# Exploring a minibinder interface by mutation

The target is a PEP-CTERM protein-sorting domain-containing protein from Thermodesulfobacteriota.

Target sequence: MLRKILAALAFTSFLTVSAIPCQATVAIDPALGWSGEFAWFGGIGPIGFITTPNEDEWWSSDWSITTSSDCVMPLVTAFDQYAVGDEFAFYFDNVLTGWTSTHHDGSGYFHGVYDDLALTAGTHSFTFFVTATAPDLFEGSAMADFSAVEPAAVPEPSSLLLLGAGLGTLGLYRRRHRSRAVVSRAYGGRN

Starting binder sequence: SEEEREMLREILKMAGREFFHNLKEFLQIYKDDPDGEESKKKMKELREMKFVLNDMINAIQEALA

Predicted complex (target, then binder):
């Protein structure tokens, strides 16, 4: 009995060694964003597990988003929990992008924040890389938040207003009153 | 068959949920007492579980491919 169990486990191990990770990414709905947890098991290095708010668990290291137009993701966060000492780097489209700010909160947990990430139309990917851990700990879990995207809200440059005034109003009359809705803060506009 | 594929996907989901529950339980114990005997025991158990689950997941994904 024990030998057959060990043989089954060895057989399973042999079958699985060649394929890591699964290629599936966790999809972010551009209209809703995404919040949940991620985990790692190899210490310093890439993450390896993502869980959704609906208790769907993914053996995946990446999120993806597909957008139909140029837009902005107002907020990307990663913050540590459980063991103090974990820190992360942010990768956007497989490029080390860094954070717009970082801090440690009152409990000592790392927070990475990237504000107003520009997204061109198309498919983009996100991941985190563990850059520091608690001593002797290779495992961890943290939270991630990807806000819903907003239309690209570009304040009208003064130079465009000056050019428009002299040559015509066609480029500028499309009404900033529609664009102004985007200027009203990214976090949902609630109290 | 399609029924077998759905069963394999459910097994992956259950395994992921169980592993993540055990991971969080371990991390809480570690946070409370990093050098404790329970922390070391749970750490070892989690690392053994990870090897088994990783192998099982890869086998299932290959079968589903």
């Amino acid at each position: 009995m024990l030998r057959k169990i060990l043989a089954a486990l060895a057989f399973t191990s042999f079958l699985t060694v060649s394929a890591i990770p699964c290629q599936a990414t966790v999809a972010i709905d551009p209209a809703l964003g995404w919040s949940g947890e991620f985990a790692w098991f190899g210490g310093i290095g890439p993450i390896g597990f993502i869980t959704t708010p609906n208790e769907d668990e993914w053996w995946s290291s990446d999120w993806s988003i597909t957008t139909s137009s140029d837009c902005v993701m107002p907020l990307v966060t990663a913050f540590d929990q459980y063991a103090v000492g974990d820190e992360f780097a942010f990768y956007f489209d497989n490029v080390l992008t860094g954070w717009t700010s970082t801090h440690h909160d009152g409990s000592g947990y790392f927070h990475g924040v990237y504000d107003d990430l520009a997204l061109t139309a198309g498919t983009h990917s996100f991941t985190f890389f563990v850059t520091a851990t608690a001593p002797d700990l290779f495992e961890g879990s943290a939270m991630a938040d990807f806000s819903a995207v907003e239309p690209a809200a570009v304040p009208e440059p003064s130079s465009l207003l000056l050019l428009g005034a002299g040559l015509g109003t066609l480029g500028l009359y499309r009404r900033r009153h529609r664009s102004r809705a985007v200027v009203s803060r990214a976090y949902g506009g609630r109290n | 068959s399609e029924e077998e594929r759905e069963m394999l996907r459910e097994i992956l989901k259950m395994a992921g949920r169980e592993f993540f529950h055990n991971l969080k339980e371990f991390l809480q114990i570690y946070k409370d007492d990093p050098d404790g005997e329970e922390s070391k025991k749970k750490m070892k158990e989690l690392r053994e579980m990870k090897f088994v689950l990783n192998d099982m997941i890869n086998a299932i994904q290959e079968a589903l491919a």

All structures and binding outcomes here are computational predictions, not measurements.

## 1. p.Leu27Tyr and p.Ala59Tyr

With these two binder mutations, the variant ranks far lower than its parent, the starting design. Leu27, in the binder's first helix, packs against target Tyr82, Gly140 and Ser141, while Ala59, in the second, has no stable contact. A bulky tyrosine may not fit the leucine's space, but the variant has no reliable pose to confirm this.

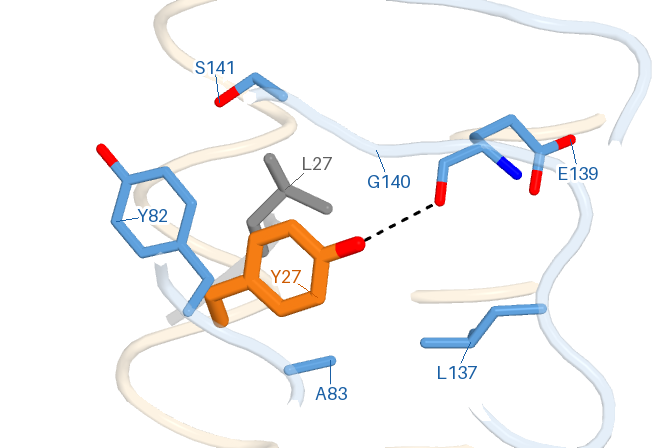
p.Leu27Tyr near target Tyr82, Gly140 and Ser141, with the old side chain gray, the new one orange and target residues blue. These views use one predicted model apiece and draw its polar contacts as dashes; only those that persist from model to model count as bonds in the text.

## 2. p.Leu27Lys and p.Lys31Phe

Predicted binding is greatly reduced. Again the model cannot place the binder with confidence. Lysine at 27 would put a charge where leucine packs, and phenylalanine cannot make the hydrogen bond from Lys31 to target Tyr109. Both variants replacing Leu27 fare badly, which suggests it matters, although neither changes it alone.

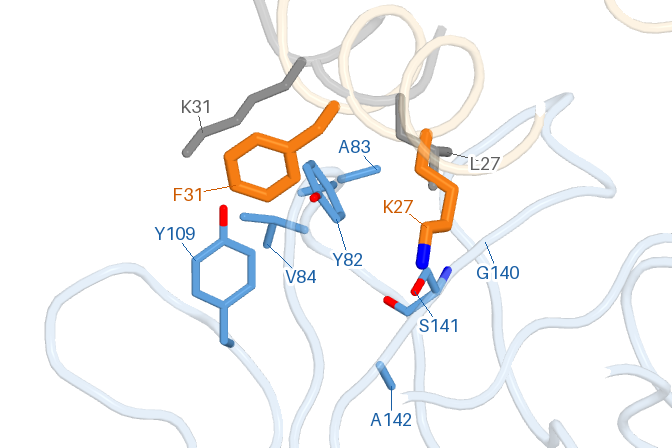
p.Leu27Lys and p.Lys31Phe laid onto the parent's pose, near target Tyr82, Tyr109, Gly140 and Ser141.

## 3. p.Lys50Met and p.Gln61Pro

This variant is a poorer predicted binder. In a shifted pose, Met50 keeps the lysine's packing against target Phe41 and also reaches Trp59. Pro61 loses the glutamine's faint contact with target Cys22. Proline lacks the backbone NH that a helix uses for hydrogen bonding, so distortion of the second helix is a plausible cause.

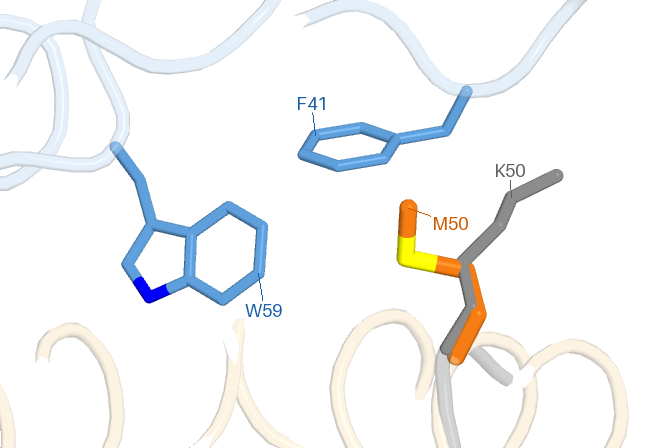
p.Lys50Met beside target Phe41 and Trp59, with the old binder laid onto the new pose.

## 4. p.Glu10Lys and p.Asn58Gln

Predicted binding is improved, and this variant becomes the parent. Asn58 only grazes target Val17, whereas the longer Gln58 packs against target Pro21. Position 10 reverses its charge without a stable contact in either form. The extra reach may help, but the two contributions cannot be separated.

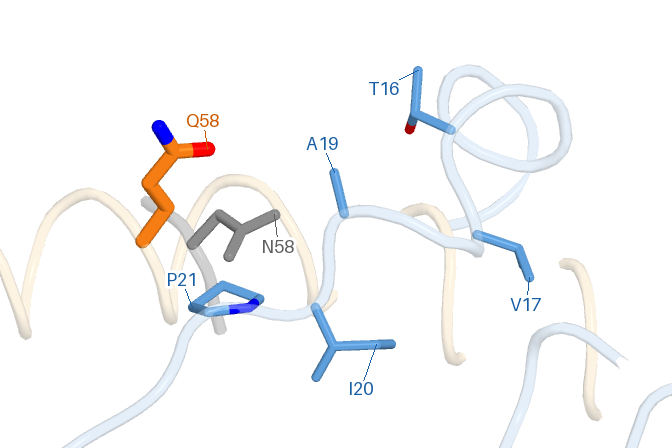
p.Asn58Gln near target Val17 and Pro21.

## 5. p.Leu12Trp and p.Phe51Val

The pair ranks worse than the parent. Trp12 packs against target Trp59 as leucine does, and neither residue at 51 holds a contact. As the pose shifts, binder Arg47 and Lys50 gain hydrogen bonds to the target backbone at Asp136 and Phe41. However, binder Arg17 stops packing against target Glu55, and Tyr30 loses its bond to target Pro135. The larger ring gains no new partner and may displace the binder.

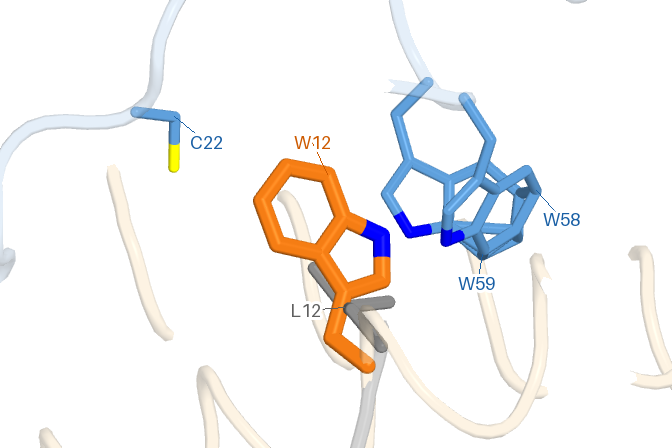
p.Leu12Trp near target Trp58 and Trp59, with the old binder laid onto the new pose.

## 6. p.Glu6Lys and p.Met49Glu

The result is a better predicted binder, and both mutations are carried forward. Neither new residue has a stable contact, and Met49 merely brushes target Arg3 in the parent. The pose moves so that binder Phe19 packs against target Phe49 and Tyr30 against target Ala134. Binder Arg47 exchanges packing on target Glu139 for a hydrogen bond to the Asp136 backbone. The benefit seems indirect, perhaps from better seating of the aromatic side chains.

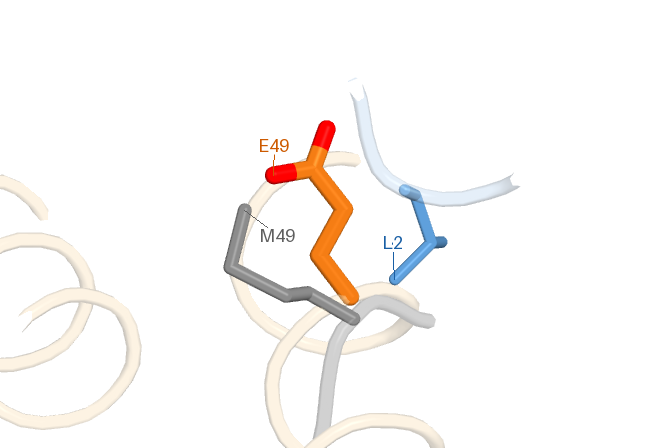
p.Met49Glu near target Leu2, with the old binder laid onto the new pose.

## 7. p.Phe19Trp and p.Tyr30Leu

This variant ranks far worse. Trp19 adds target Ala39 and Trp59 to the phenylalanine's partners, Phe41 and Phe49. Tyr30 packs against target Ala83, Ala134 and Leu137 and hydrogen-bonds to the Pro135 backbone, but the shorter, nonpolar Leu30 retains only Leu137. The pose shifts, and binder Arg47 loses its bond to target Asp136. Losing the tyrosine is a likely cost, though tryptophan may also crowd its site.

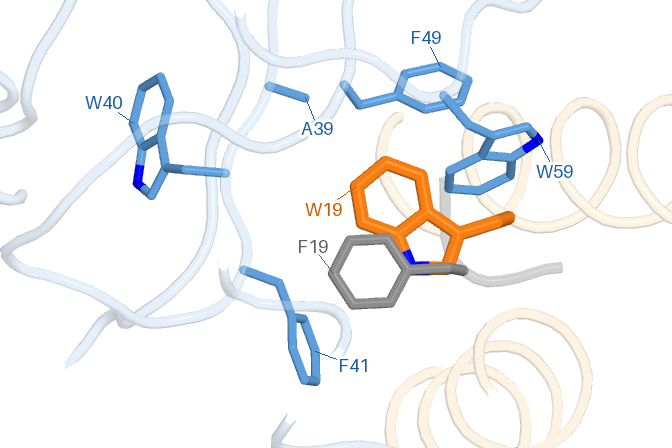
p.Phe19Trp among target Ala39, Phe41, Phe49 and Trp59.

## 8. p.Lys24Met and p.Glu49His

Predicted binding is sharply reduced. Lys24 packs against target Tyr82, which Met24 scarcely reaches, and position 49 remains without a stable partner. Methionine also removes a positive charge that pairs with target Glu37 in the starting design. In the altered pose, binder Leu12 leaves target Trp59 and Arg47 loses its bond to target Asp136. These changes only partly explain so large a drop.

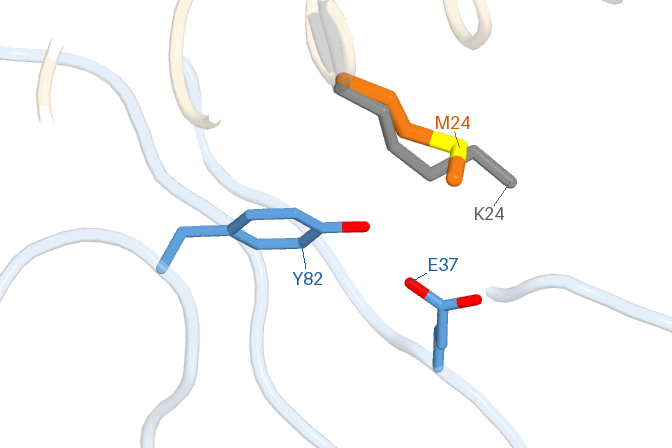
p.Lys24Met near target Glu37 and Tyr82.

## 9. p.Lys42Arg, p.Lys44Ala and p.Lys50Met

The triple variant ranks higher and becomes the parent. Positions 42 and 44 make no stable contact before or after. Met50 stays against target Phe41 but gives up the lysine's packing and salt bridge with Glu139, and binder Lys24 stops packing against target Tyr82.

The contacts alone do not explain the gain. Nonpolar methionine may suit the Phe41 ring, and alanine generally favors helices. Met50 also appears in variant 3, which strengthens the suspicion against Pro61 there.

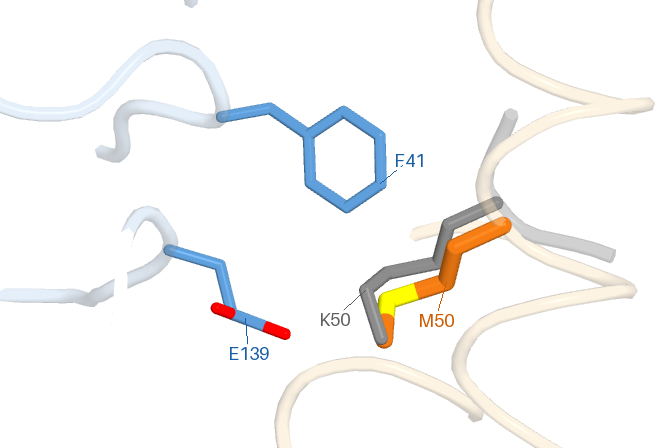
p.Lys50Met near target Phe41 and Glu139.

## 10. p.Ile11Phe and p.Asn54Phe

Predicted binding is essentially unchanged, so the parent stays. Asn54 packs against target Phe41, and Phe54 extends to target Phe49 as the pose shifts. Position 11 holds no contact either way. An aromatic ring seems tolerated at 54, but the added packing brings no net advantage in this pair.

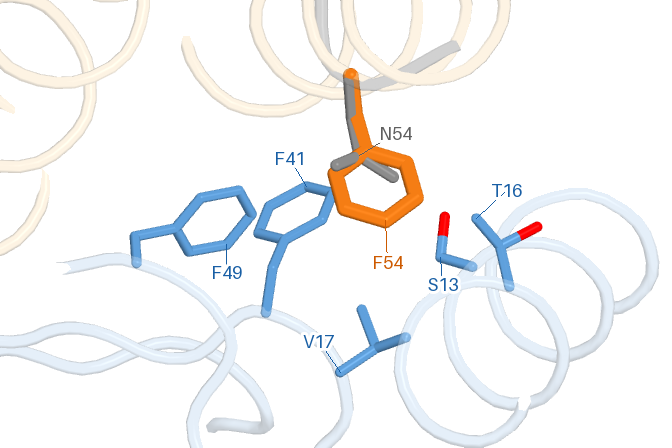
p.Asn54Phe near target Phe41 and Phe49, with the old binder laid onto the new pose.

## 11. p.Leu8Ile, p.Glu18Pro and p.Phe26Tyr

Together these make a poorer predicted binder. Tyr26 preserves packing against target Leu137 and Glu139 and adds a hydrogen bond to Glu139. Position 8 trades a marginal contact with target Thr12 for one with Phe14. Position 18 has no stable partner, but a proline there could bend the first helix. The pose shifts, and binder Tyr30 loses target Ala134.

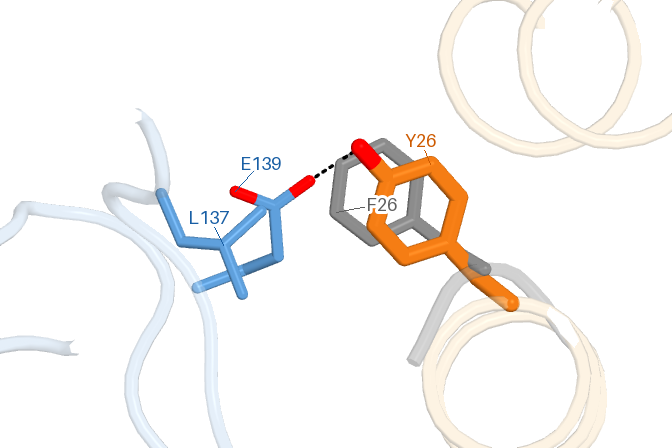
p.Phe26Tyr beside target Leu137 and Glu139.

## 12. p.Met50Lys and p.Gln58Asn

Restoring these two starting residues reduces predicted binding. Lys50 keeps target Phe41 and regains its packing and salt bridge with Glu139. Asn58 grazes target Ala19, while Gln58 has no stable contact in this parent, so its earlier Pro21 packing seems dispensable. Binder Tyr30 again loses target Ala134. The result supports keeping Met50 and Gln58 together, and shows that a new salt bridge need not improve the ranking.

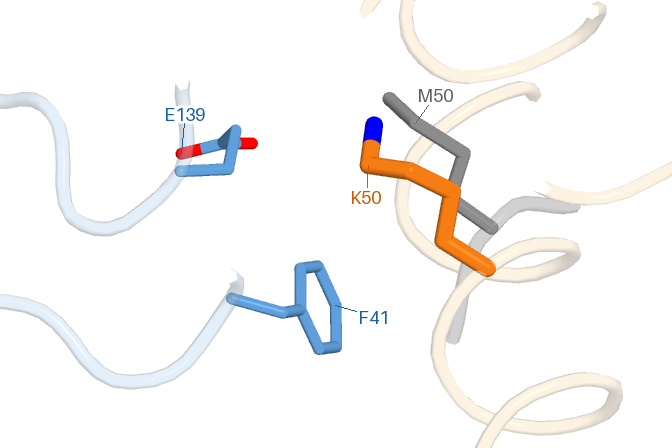
p.Met50Lys near target Phe41 and Glu139.

## 13. p.Tyr30Glu and p.Leu64Phe

The variant ranks lower. Like leucine before it, Glu30 keeps only target Leu137, losing Ala83, Ala134 and the hydrogen bond to Pro135. Phe64 gains packing against target Cys22, where Leu64 has no stable partner, and binder Lys13 forms a salt bridge with target Asp56. These gains apparently cannot replace a ring that spans a nonpolar patch and donates a hydrogen bond at its tip.

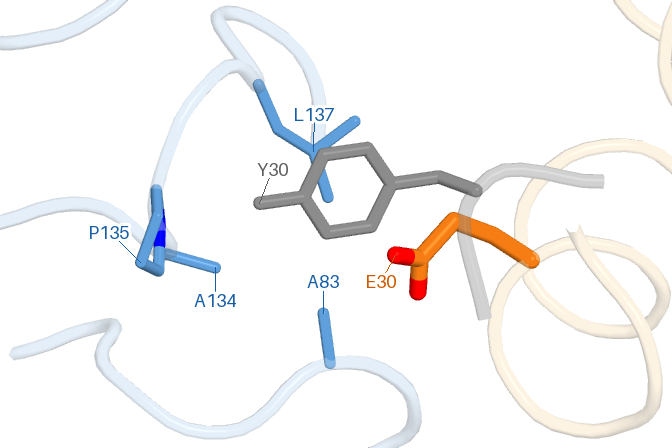
p.Tyr30Glu near target Ala83, Ala134, Pro135 and Leu137.

## 14. p.Leu23Arg, p.Leu53Tyr and p.Ile60Ala

This is a much poorer predicted binder. No dependable pose emerges. In the parent, Leu23 packs against target Glu139, while Leu53 and Ile60 have no stable target contact. Arginine could in principle pair with glutamate, but may be too long for this space. The other mutations could disturb packing between the binder's helices, so the cause remains open.

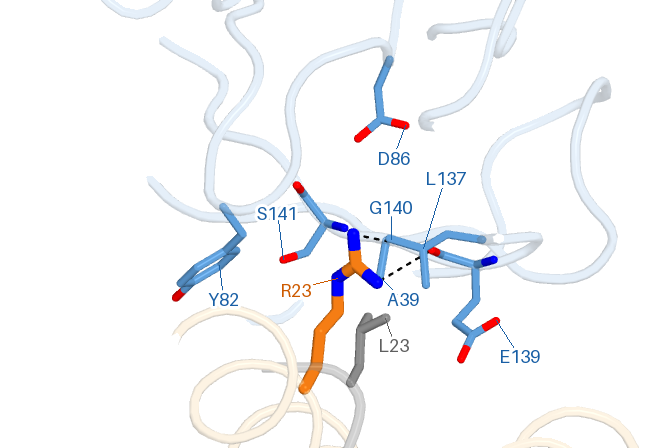
p.Leu23Arg near target Ala39, Tyr82 and Glu139.

## 15. p.Phe26Arg and p.Ala65Tyr

Predicted binding is reduced. Arg26 forms a salt bridge with target Glu139 but loses the ring's packing against that residue and Leu137. Terminal Tyr65 loses the alanine's light contacts with target Ser18, Ala19 and Pro21.

In the shifted pose, binder Leu23 gains target Ala39, and Lys24 packs against target Glu37 and Tyr82. Binder Phe51 and Asn54 leave target Phe138 and Phe41, respectively. Position 26 may be served better by a flat nonpolar surface than by a charge.

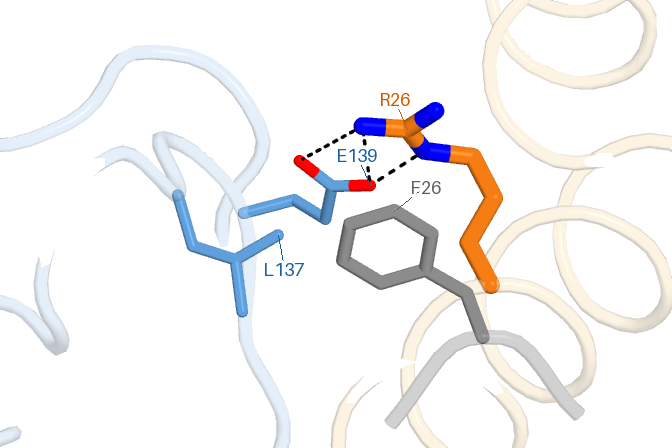
p.Phe26Arg beside target Leu137 and Glu139.

## 16. p.Ile11Met and p.Phe51Ile

The variant ranks about level with the parent, which is retained. Position 11 again has no stable partner. Phe51 packs against target Phe41 and Phe138, while the smaller Ile51 keeps only Phe41 in a shifted pose. The Phe138 contact therefore seems optional for this position.

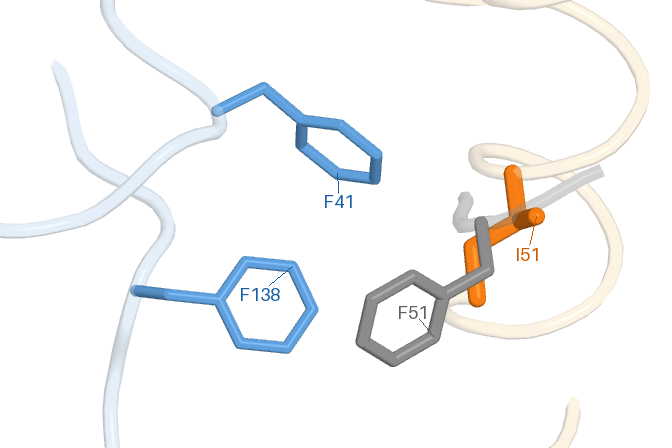
p.Phe51Ile near target Phe41 and Phe138.

## 17. p.Phe51Tyr and p.Asn54Phe

This combination ranks worse. Tyr51 keeps target Phe41 but loses Phe138, and Phe54 again adds target Phe49 to Phe41. Similar changes are tolerated separately in variants 16 and 10. Here, though, the pose shift also separates binder Tyr30 from target Ala134 and Pro135, and binder Arg47 from target Phe138. The added hydroxyl, or crowding between neighboring rings, may be responsible.

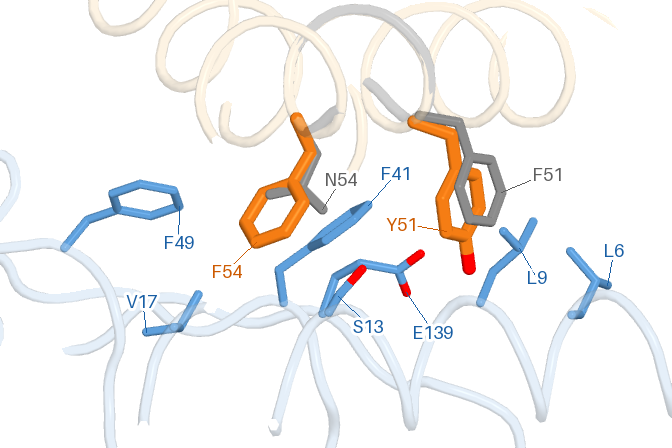
p.Phe51Tyr and p.Asn54Phe near target Phe41, Phe49 and Glu139, with the old binder laid onto the new pose.

## 18. p.Phe26Tyr, p.Ala63Val and p.Ala65Leu

Predicted binding is greatly reduced. Tyr26 again keeps its packing and hydrogen-bonds to target Glu139. Position 63 has no stable contact, and Leu65 brushes target Pro21 and Cys22 in place of Ser18, Ala19 and Pro21. The pose shifts, but the contacts do not explain the drop. Valine favors helices less than alanine, and Tyr26, present in two lower-ranking variants, is also suspect.

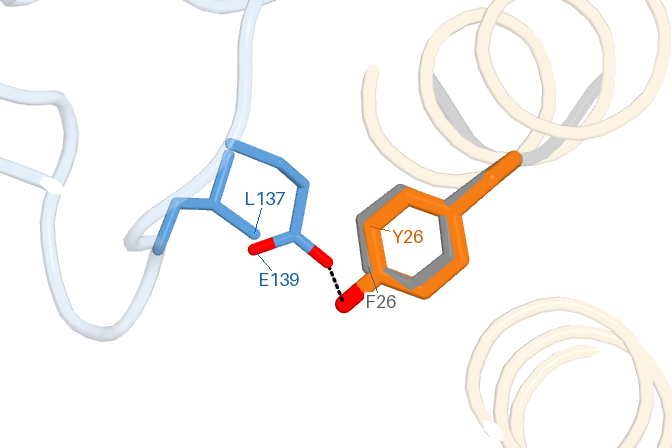
p.Phe26Tyr with target Leu137 and Glu139.

## The best design and what the target favors

Variant 9 is the best overall and ranks far higher than the start, with a confidently predicted interface. It carries p.Glu6Lys, p.Glu10Lys, p.Lys42Arg, p.Lys44Ala, p.Met49Glu, p.Lys50Met and p.Asn58Gln.

Final binder sequence: SEEERKMLRKILKMAGREFFHNLKEFLQIYKDDPDGEESKKRMAELREEMFVLNDMIQAIQEALA

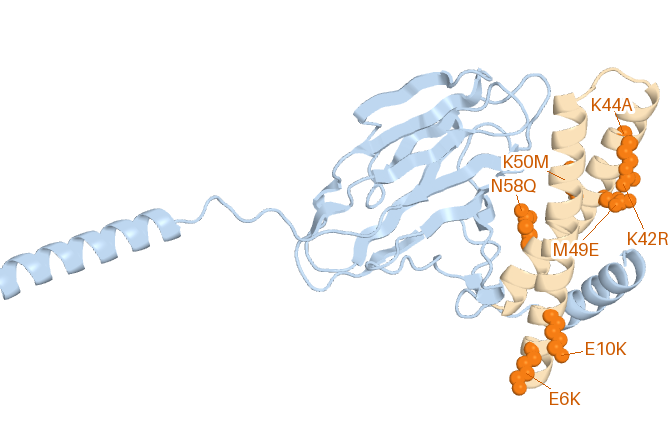
The final complex, with the target pale blue, the binder pale orange and side chains that differ from the start as orange spheres.

The predictions favor a largely nonpolar, aromatic face on the binder's first helix. Leu27 fits against target Tyr82, Gly140 and Ser141, and Phe26 covers target Leu137 and Glu139. Tyr30 supplies both a ring for target Ala83, Ala134 and Leu137 and a hydroxyl suited to the Pro135 backbone. Binder Phe19 and Phe20 cover the target patch around Phe41 and Phe49, while Leu23 packs against target Glu139.

On the second helix, the favored arrangement surrounds target Phe41 with Met50, Asn54 and a large nonpolar residue at 51, either phenylalanine or isoleucine. Binder Leu12 and Ile57 meet target Trp59, and Met56 meets target Ile5, Leu6 and Leu9. Binder Lys24 and Arg47 provide positive charges for target Glu37 and Glu139.

Because the mutations come in groups, these preferences remain inferences. The predictions argue against prolines within the helices, replacing Leu27 or Tyr30, and trading nonpolar packing for more salt bridges to target Glu139. They favor preserving the central contacts while exploring positions outside them, where most of the retained mutations lie.